# Nanobody replacements against an InlB B-repeat-containing protein

Target, from Bifidobacterium panos (possibly one domain of the protein): DGKLPLPYKPGYKFDGWYDEQGNLITSVEDAIGKKLHAKWTSMNDAFDPNGGTLPSDWTGEDGKLPVPTRDGYTFDGWYDDEGNLITSVEDAIGKKLHARWSKVNALASTGATGLAAALTALALAATGFAASALRRRRSH

Starting nanobody: EVQLVESGGGLVQAGGSLRLSCVASGITISSHWMAWYRQPPGNERDWVATIFADITMYADSVKGRFTVSRDNAKNTLYLQMNSLEPEDTATYYCWDENRKIWGQGTLVTVSS

Folding the sequences together gives this model.
Amino acid sequence: DGKLPLPYKPGYKFDGWYDEQGNLITSVEDAIGKKLHAKWTSMNDAFDPNGGTLPSDWTGEDGKLPVPTRDGYTFDGWYDDEGNLITSVEDAIGKKLHARWSKVNALASTGATGLAAALTALALAATGFAASALRRRRSH
Amino acid sequence: EVQLVESGGGLVQAGGSLRLSCVASGITISSHWMAWYRQPPGNERDWVATIFADITMYADSVKGRFTVSRDNAKNTLYLQMNSLEPEDTATYYCWDENRKIWGQGTLVTVSS
């Protein structure tokens, strides 16, 4: 309520709604009576994978950030230039994001990489259940 | 039972026009964020236009050529597509943001 929608475009990060004068518009109240335009930043420009690899099929659907991979590392999240953890497209508007990684300890964490991947996959499956259902409907 | 049903797709020559309709049943869309998305062959869905009250929003690729509108008395969302280009070829989907419901889609093919 009071929030503008988050459209998505394959391979691009949504970077906000702007009026015809170039002002960023962030609320329904400020949008009344205006024609708005979406600004987009290529995912390669918006996301610094910091040694990792960005997914090739990311769209930004449901406001989700891409989940990169890096062999031998666990993905710790996306951080802005001020060091804040950013977890959604909405919170990433106007920001460049930098991946942070934790190196997997090959000895002590028996299955830690697998556990981290399983927990990540489970989280994506939980939120991706809705996204997967949407993708299935879109594939019709 | 809630559904969104698109119609109006078809084959059209480049430079031509089509109007798509999305009839809603089981819900009233006048107070909802309504959108059009399109899925080009072999690609993911891509946002086209959104409407809420007198607010309209357009992807840069369609700005100036497409107009989203609605008729509240008919509970119908429209997309007027002018100056069509081959790149506009796609299945077009109606989306109700408030209910998180997609229509079944209508195919638009623009021939050169």

The site comprised the target's proline-rich loop from Lys3 to Pro10, strand residue Trp17, helical Val28 and Ala31, and the stretch around Leu36. The binder met it with framework and CDR residues. Numbering is sequential along each chain, rather than by an antibody scheme.

All structures and outcomes here came from computation, not measurement. Each design was compared with its parent, the best design up to that point.

## Design 1: F52M + D54F

In the binder's CDR2, Phe52 touched target Val28, and Asp54 hydrogen-bonded to target Gly33's backbone. The predicted binding outlook was positive, and the pair was kept. Neither new residue held a steady contact, but the pose shifted: binder Trp33 gained a hydrogen bond to target Lys3's backbone, while binder Glu44 left target Pro10. The repositioning may have helped, though neither replacement could be credited alone.

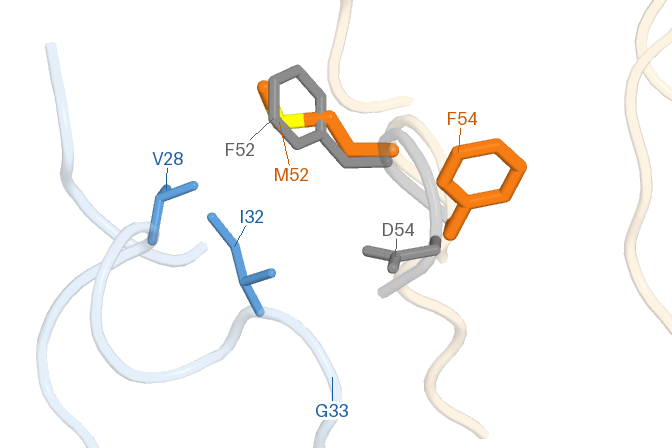
F52M + D54F near target Val28, Ile32 and Gly33, with old side chains gray, new ones orange and target residues blue. The close-ups each come from a single predicted structure, whose polar contacts are dashed; the text counts only contacts that most of the models share.

## Design 2: E97P

Binder Glu97, in CDR3, rested against target Pro5. The thing to know about E97P was that it greatly weakened the predicted interaction. No reliable pose emerged; proline, which restricts the backbone and lacks an amide hydrogen, may have distorted CDR3.

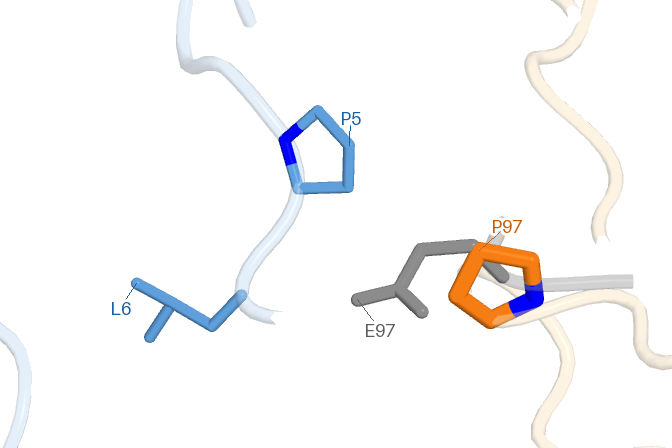
E97P laid onto the parent's pose, with target Pro5 and Leu6.

## Design 3: I55V

Binder Ile55, in CDR2, only grazed target Val28 and Ala31. By the model's reckoning, I55V made a far weaker binder. The complex could not be placed confidently. Valine is one carbon smaller, but such light contacts did not explain so large a loss.

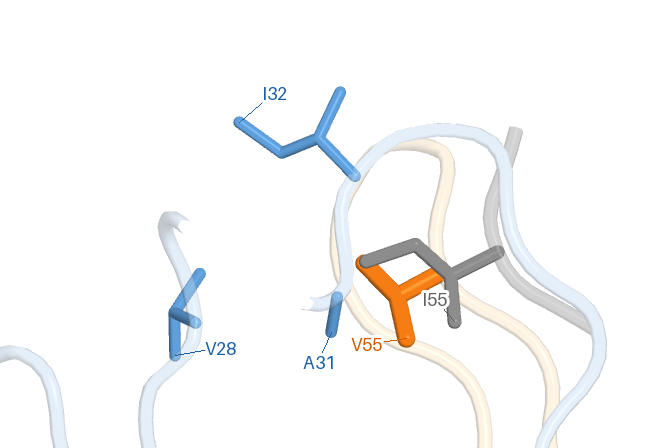
I55V with target Val28, Ala31 and Ile32.

## Design 4: W33F + E97P

Binder Trp33, in CDR1, hydrogen-bonded to target Lys3 and covered Leu4, Pro5 and Val28; binder Glu97 also met Pro5. With both replaced, recognition was predicted to deteriorate sharply. The pose was unresolved, as with E97P alone, so phenylalanine's effect could not be read.

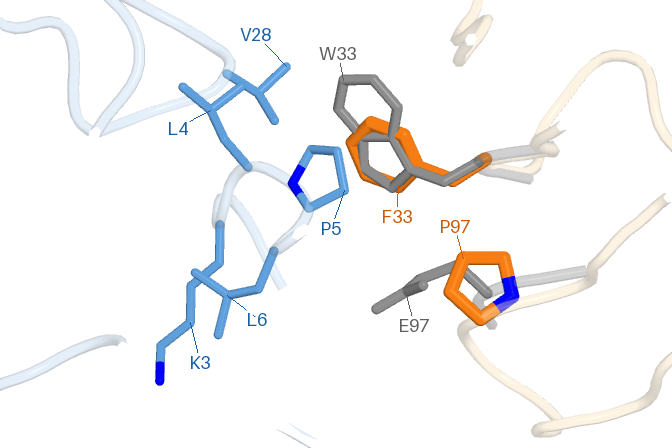
W33F + E97P laid onto the parent's pose, with target Lys3, Leu4, Pro5 and Val28.

## Design 5: I55K + E97D

Binder Ile55 brushed target Val28 and Ala31, and binder Glu97 touched target Pro5. If these replacements were made, the model indicated, binding would be badly compromised. No dependable pose remained. A charge beside nonpolar residues, or aspartate's shorter reach, could have been responsible.

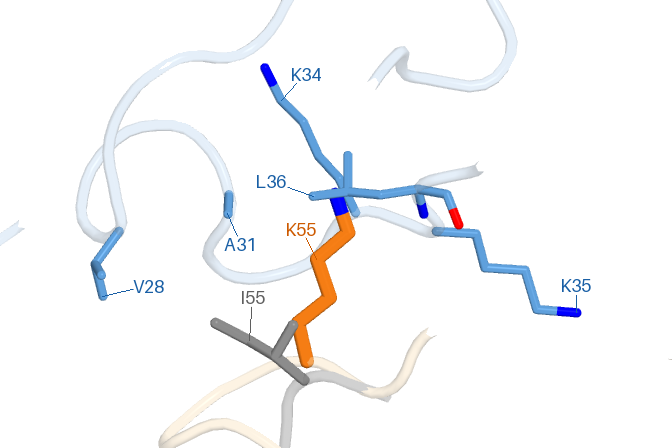
I55K laid onto the parent's pose, with target Val28, Ala31, Lys34, Lys35 and Leu36.

## Design 6: T50F

Binder Thr50, in CDR2, scarcely reached target Pro5. The T50F variant gained predicted affinity and became the parent. Its ring lay against target Pro5, Leu6, Pro7 and Trp17, and binder Glu44 regained target Pro10. Aromatic faces pair well with proline rings, and phenylalanine probably filled nonpolar space that threonine had left open.

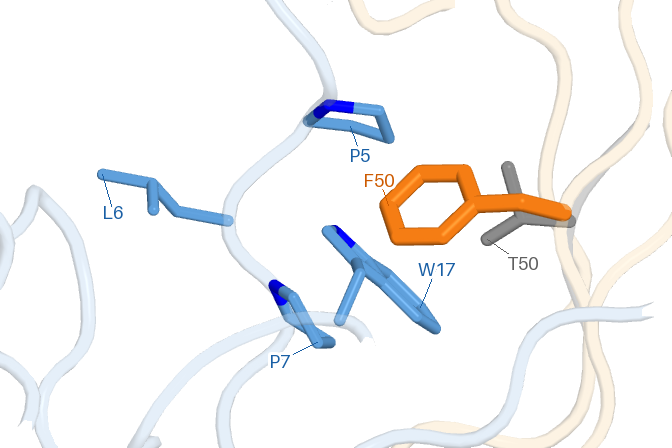
T50F with target Pro5, Leu6, Pro7 and Trp17.

## Design 7: W33P

Binder Trp33 still engaged target Lys3, Leu4, Pro5 and Val28. The computed binding outlook for W33P was strongly negative. Proline made no lasting contact, binder Phe50 lost target Trp17, and binder Glu97 lost target Pro5. The large indole apparently supported neighbouring contacts as well as its own.

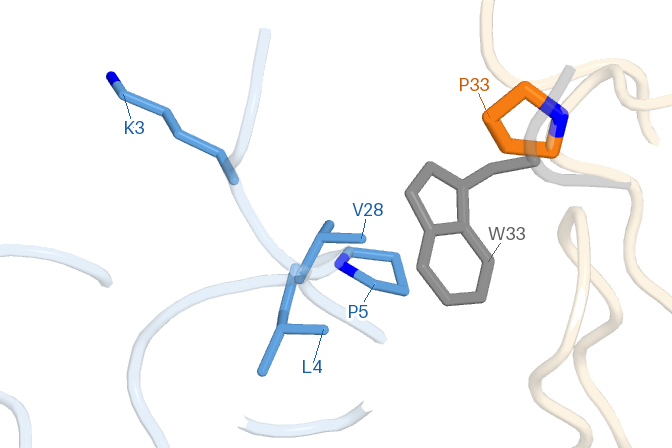
W33P with target Lys3, Leu4, Pro5 and Val28.

## Design 8: F50N + I55L

Binder Phe50 spanned target Pro5, Leu6, Pro7 and Trp17, while binder Ile55 met target Ala31. The main finding was a much weaker modelled interaction. Asn50 retained only Pro5, Leu55 kept Ala31, and binder Phe54 picked up target Ile32. Trading the ring for a small polar amide seemed the likelier cause.

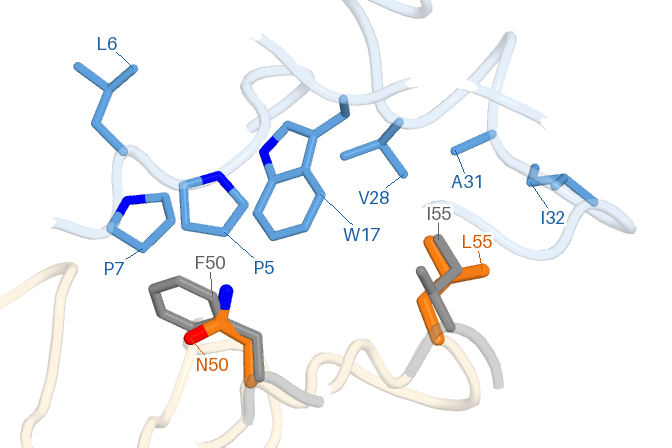
F50N + I55L with target Pro5, Leu6, Pro7, Trp17, Ala31 and Ile32.

## Design 9: M57W

Binder Met57, in CDR2, sat among target Pro5, Trp17 and Leu36. The model rated M57W a far weaker binder than the parent. It found no convincing pose, perhaps because a rigid indole could not fit where flexible methionine had.

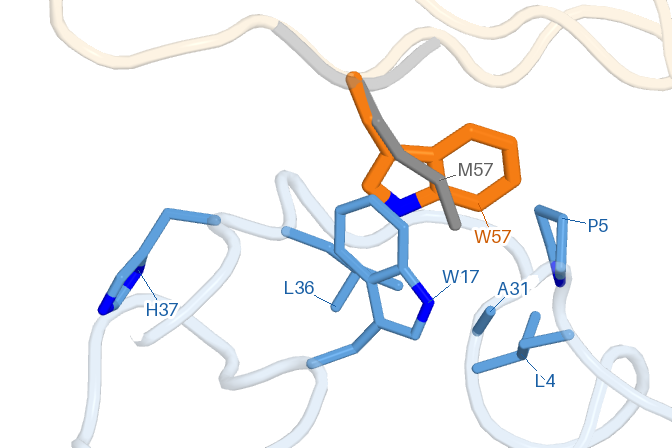
M57W laid onto the parent's pose, with target Pro5, Trp17 and Leu36.

## Design 10: W33F + E97Q

Binder Trp33 contacted target Lys3, Leu4, Pro5 and Val28, sharing Pro5 with binder Glu97. With this pair, recognition was expected to decline. Gln97 kept its contact, while Phe33 held only Pro5 and Val28. The smaller ring, unable to donate a hydrogen bond, plausibly mattered, although it was not tested alone.

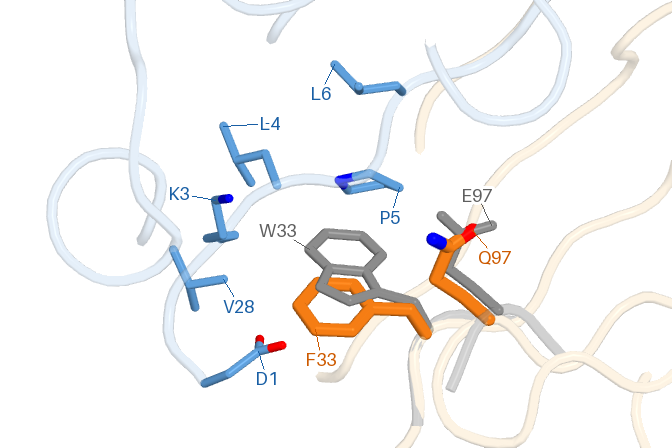
W33F + E97Q with target Lys3, Leu4, Pro5 and Val28.

## Design 11: F54R + I55L

Binder Phe54 had no stable partner, and binder Ile55 touched target Ala31. If both were replaced, the prediction ran, binding would improve, so this design became the parent. Arg54 also lacked a steady partner, Leu55 kept Ala31, and binder Glu44 lost target Pro10. Arginine may have suited an exposed position better, but the contacts did not explain the gain.

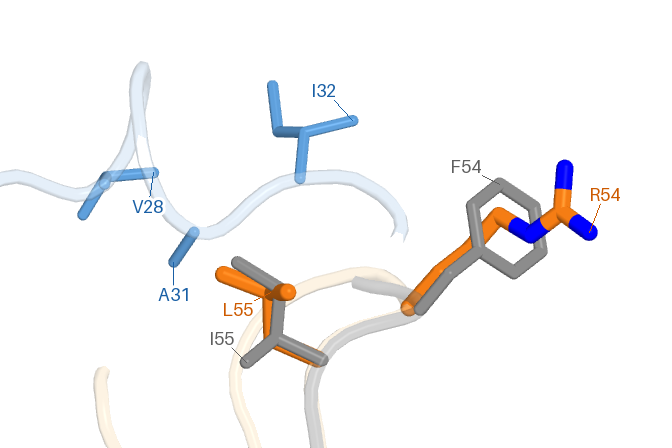
F54R + I55L with target Val28, Ala31 and Ile32.

## Design 12: F50V

Binder Phe50 bridged target Pro5, Leu6, Pro7 and Trp17. The F50V variant suffered a large loss of predicted affinity. Valine reached only Pro5, suggesting that this position needed the ring's breadth as well as nonpolar character.

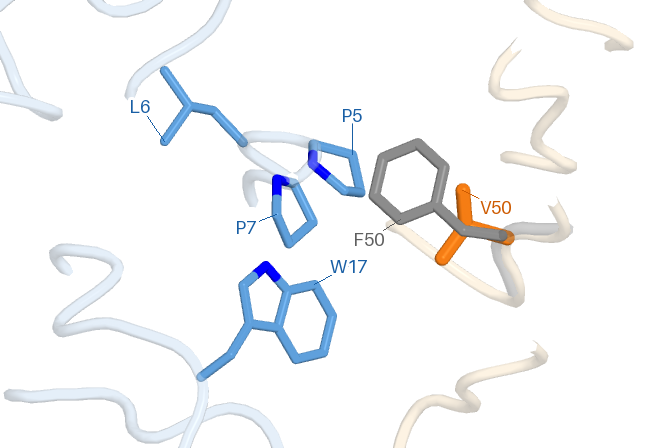
F50V with target Pro5, Leu6, Pro7 and Trp17.

## Design 13: M57F

Binder Met57 now touched target Pro5 and Trp17. The predicted binding outlook for M57F was negative. Phe57 met target Leu4, Trp17 and Leu36, and binder Trp47 gained target Trp40, but binder Phe50 lost target Leu6 and Trp17. The added ring seemed to gain its contacts at a neighbour's expense.

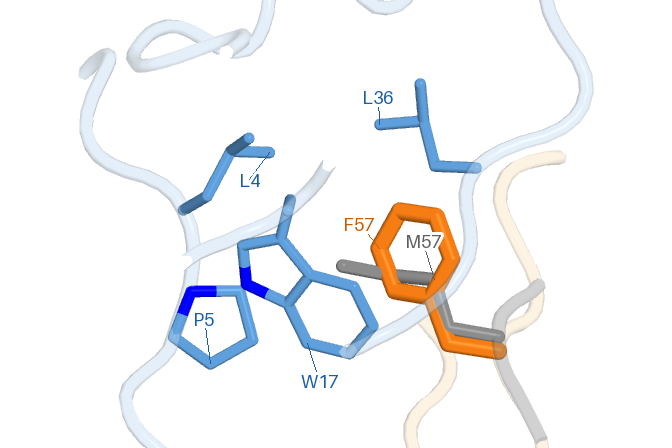
M57F with target Leu4, Pro5, Trp17 and Leu36.

## Design 14: W33F + L55S

Binder Trp33 lay on target Leu4 and Pro5, and binder Leu55 on target Ala31. What stood out was a severely weakened predicted interaction. Phe33 touched only target Val28, and Ser55 skimmed Ala31. Binder Met52 moved from Val28 to Leu4, and binder Glu97 lost Pro5. Shrinking two nonpolar side chains probably loosened the interface.

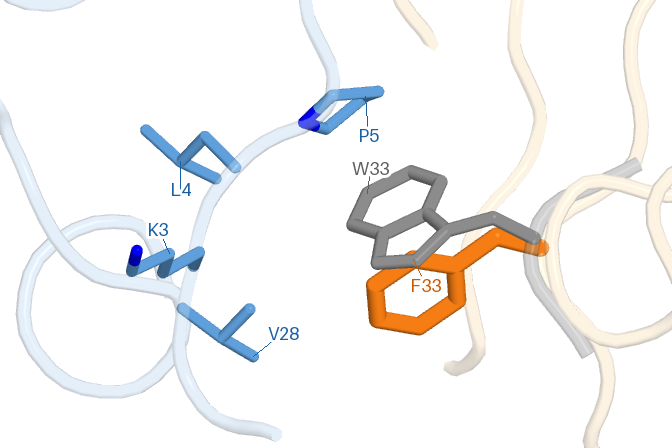
W33F with target Lys3, Leu4, Pro5 and Val28.

## Design 15: L55D

Binder Leu55 leaned on target Ala31. By the model's estimate, L55D bound far more weakly than the parent. No trustworthy pose resulted. A carboxylate is costly to strip of water, and this nonpolar patch probably offered nothing in return.

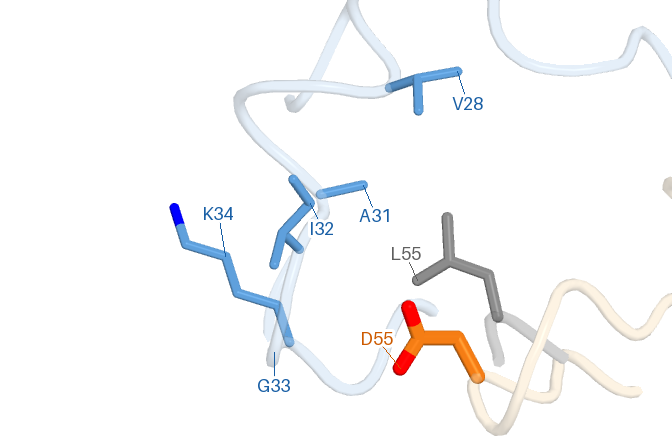
L55D with target Val28, Ala31, Ile32, Gly33 and Lys34.

## Design 16: F50W + M52I

Binder Phe50 covered target Pro5, Leu6, Pro7 and Trp17, and binder Met52 touched target Val28. With both replaced, modelled recognition deteriorated steeply. The binder's placement became uncertain. Tryptophan may have overfilled the space, though branched isoleucine could also have contributed.

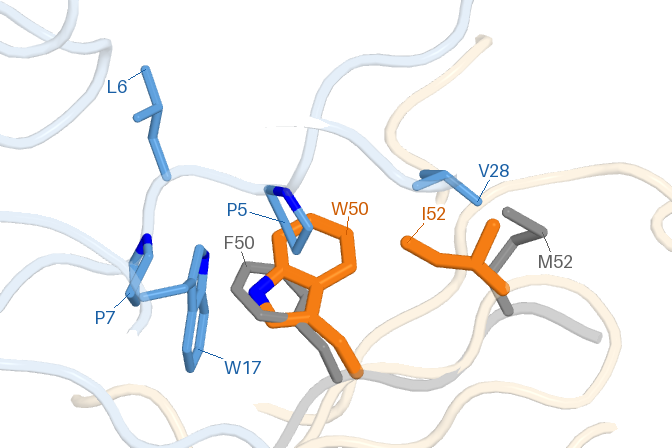
F50W + M52I laid onto the parent's pose, with target Pro5, Leu6, Pro7, Trp17 and Val28.

## Design 17: M52D + L55I

Binder Met52 and Leu55 touched target Val28 and Ala31, respectively. Were both replaced, predicted binding would stay about the same, so the parent was retained. Asp52 only grazed Val28, but Ile55 reached both Val28 and Ala31, and binder Arg54 gained target Ile32. These additions may have offset the loss of methionine.

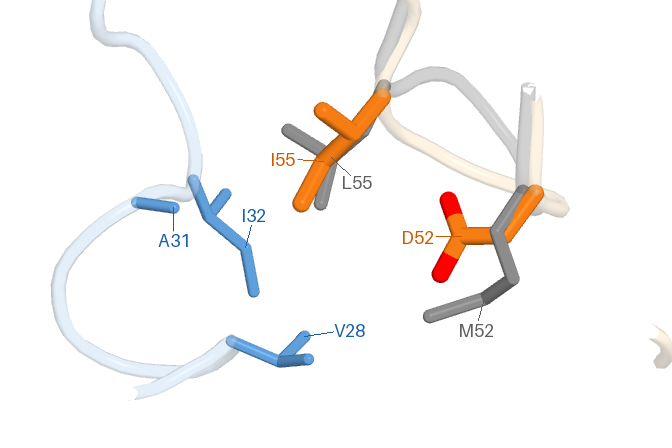
M52D + L55I with target Val28, Ala31 and Ile32.

## The final design: T50F + F52M + D54R + I55L

Design 11 was the best overall, with a confidently modelled interface and far better predicted binding than the start.

Final sequence: EVQLVESGGGLVQAGGSLRLSCVASGITISSHWMAWYRQPPGNERDWVAFIMARLTMYADSVKGRFTVSRDNAKNTLYLQMNSLEPEDTATYYCWDENRKIWGQGTLVTVSS

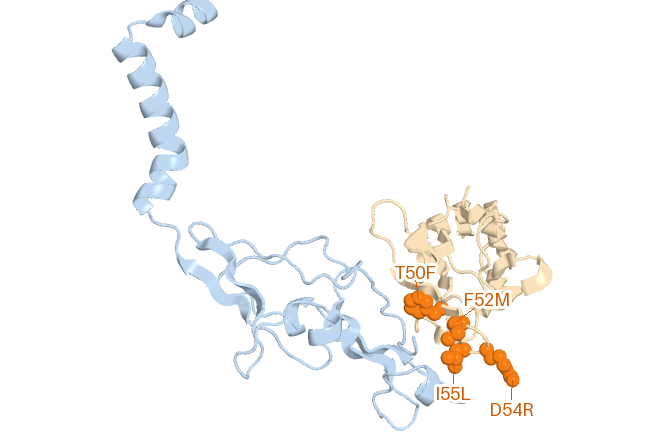
The final complex, with the target pale blue, the binder pale orange and side chains differing from the start as orange spheres.

## What this target wanted from a binder

The predictions favored closely fitted nonpolar cover over the target's proline-rich loop and Trp17. On the binder, that meant phenylalanine at 50, tryptophan at 33 and flexible methionine at 57, all converging with Glu97 on target Pro5. Binder framework residues Tyr37, Asp46 and Trp47, never varied, covered target Pro7, Tyr8 and Pro10, with a backbone hydrogen bond between Trp47 and Tyr8.

Against the target's helical patch, the predictions favored leucine or isoleucine at binder position 55. Positions 52 and 54 appeared more tolerant, accepting charged residues in paired replacements. The changes to avoid, by these predictions, were smaller or charged residues at 55, shrinking 33 or 50, aromatic rings at 57, proline at 97 and possibly tryptophan at 50.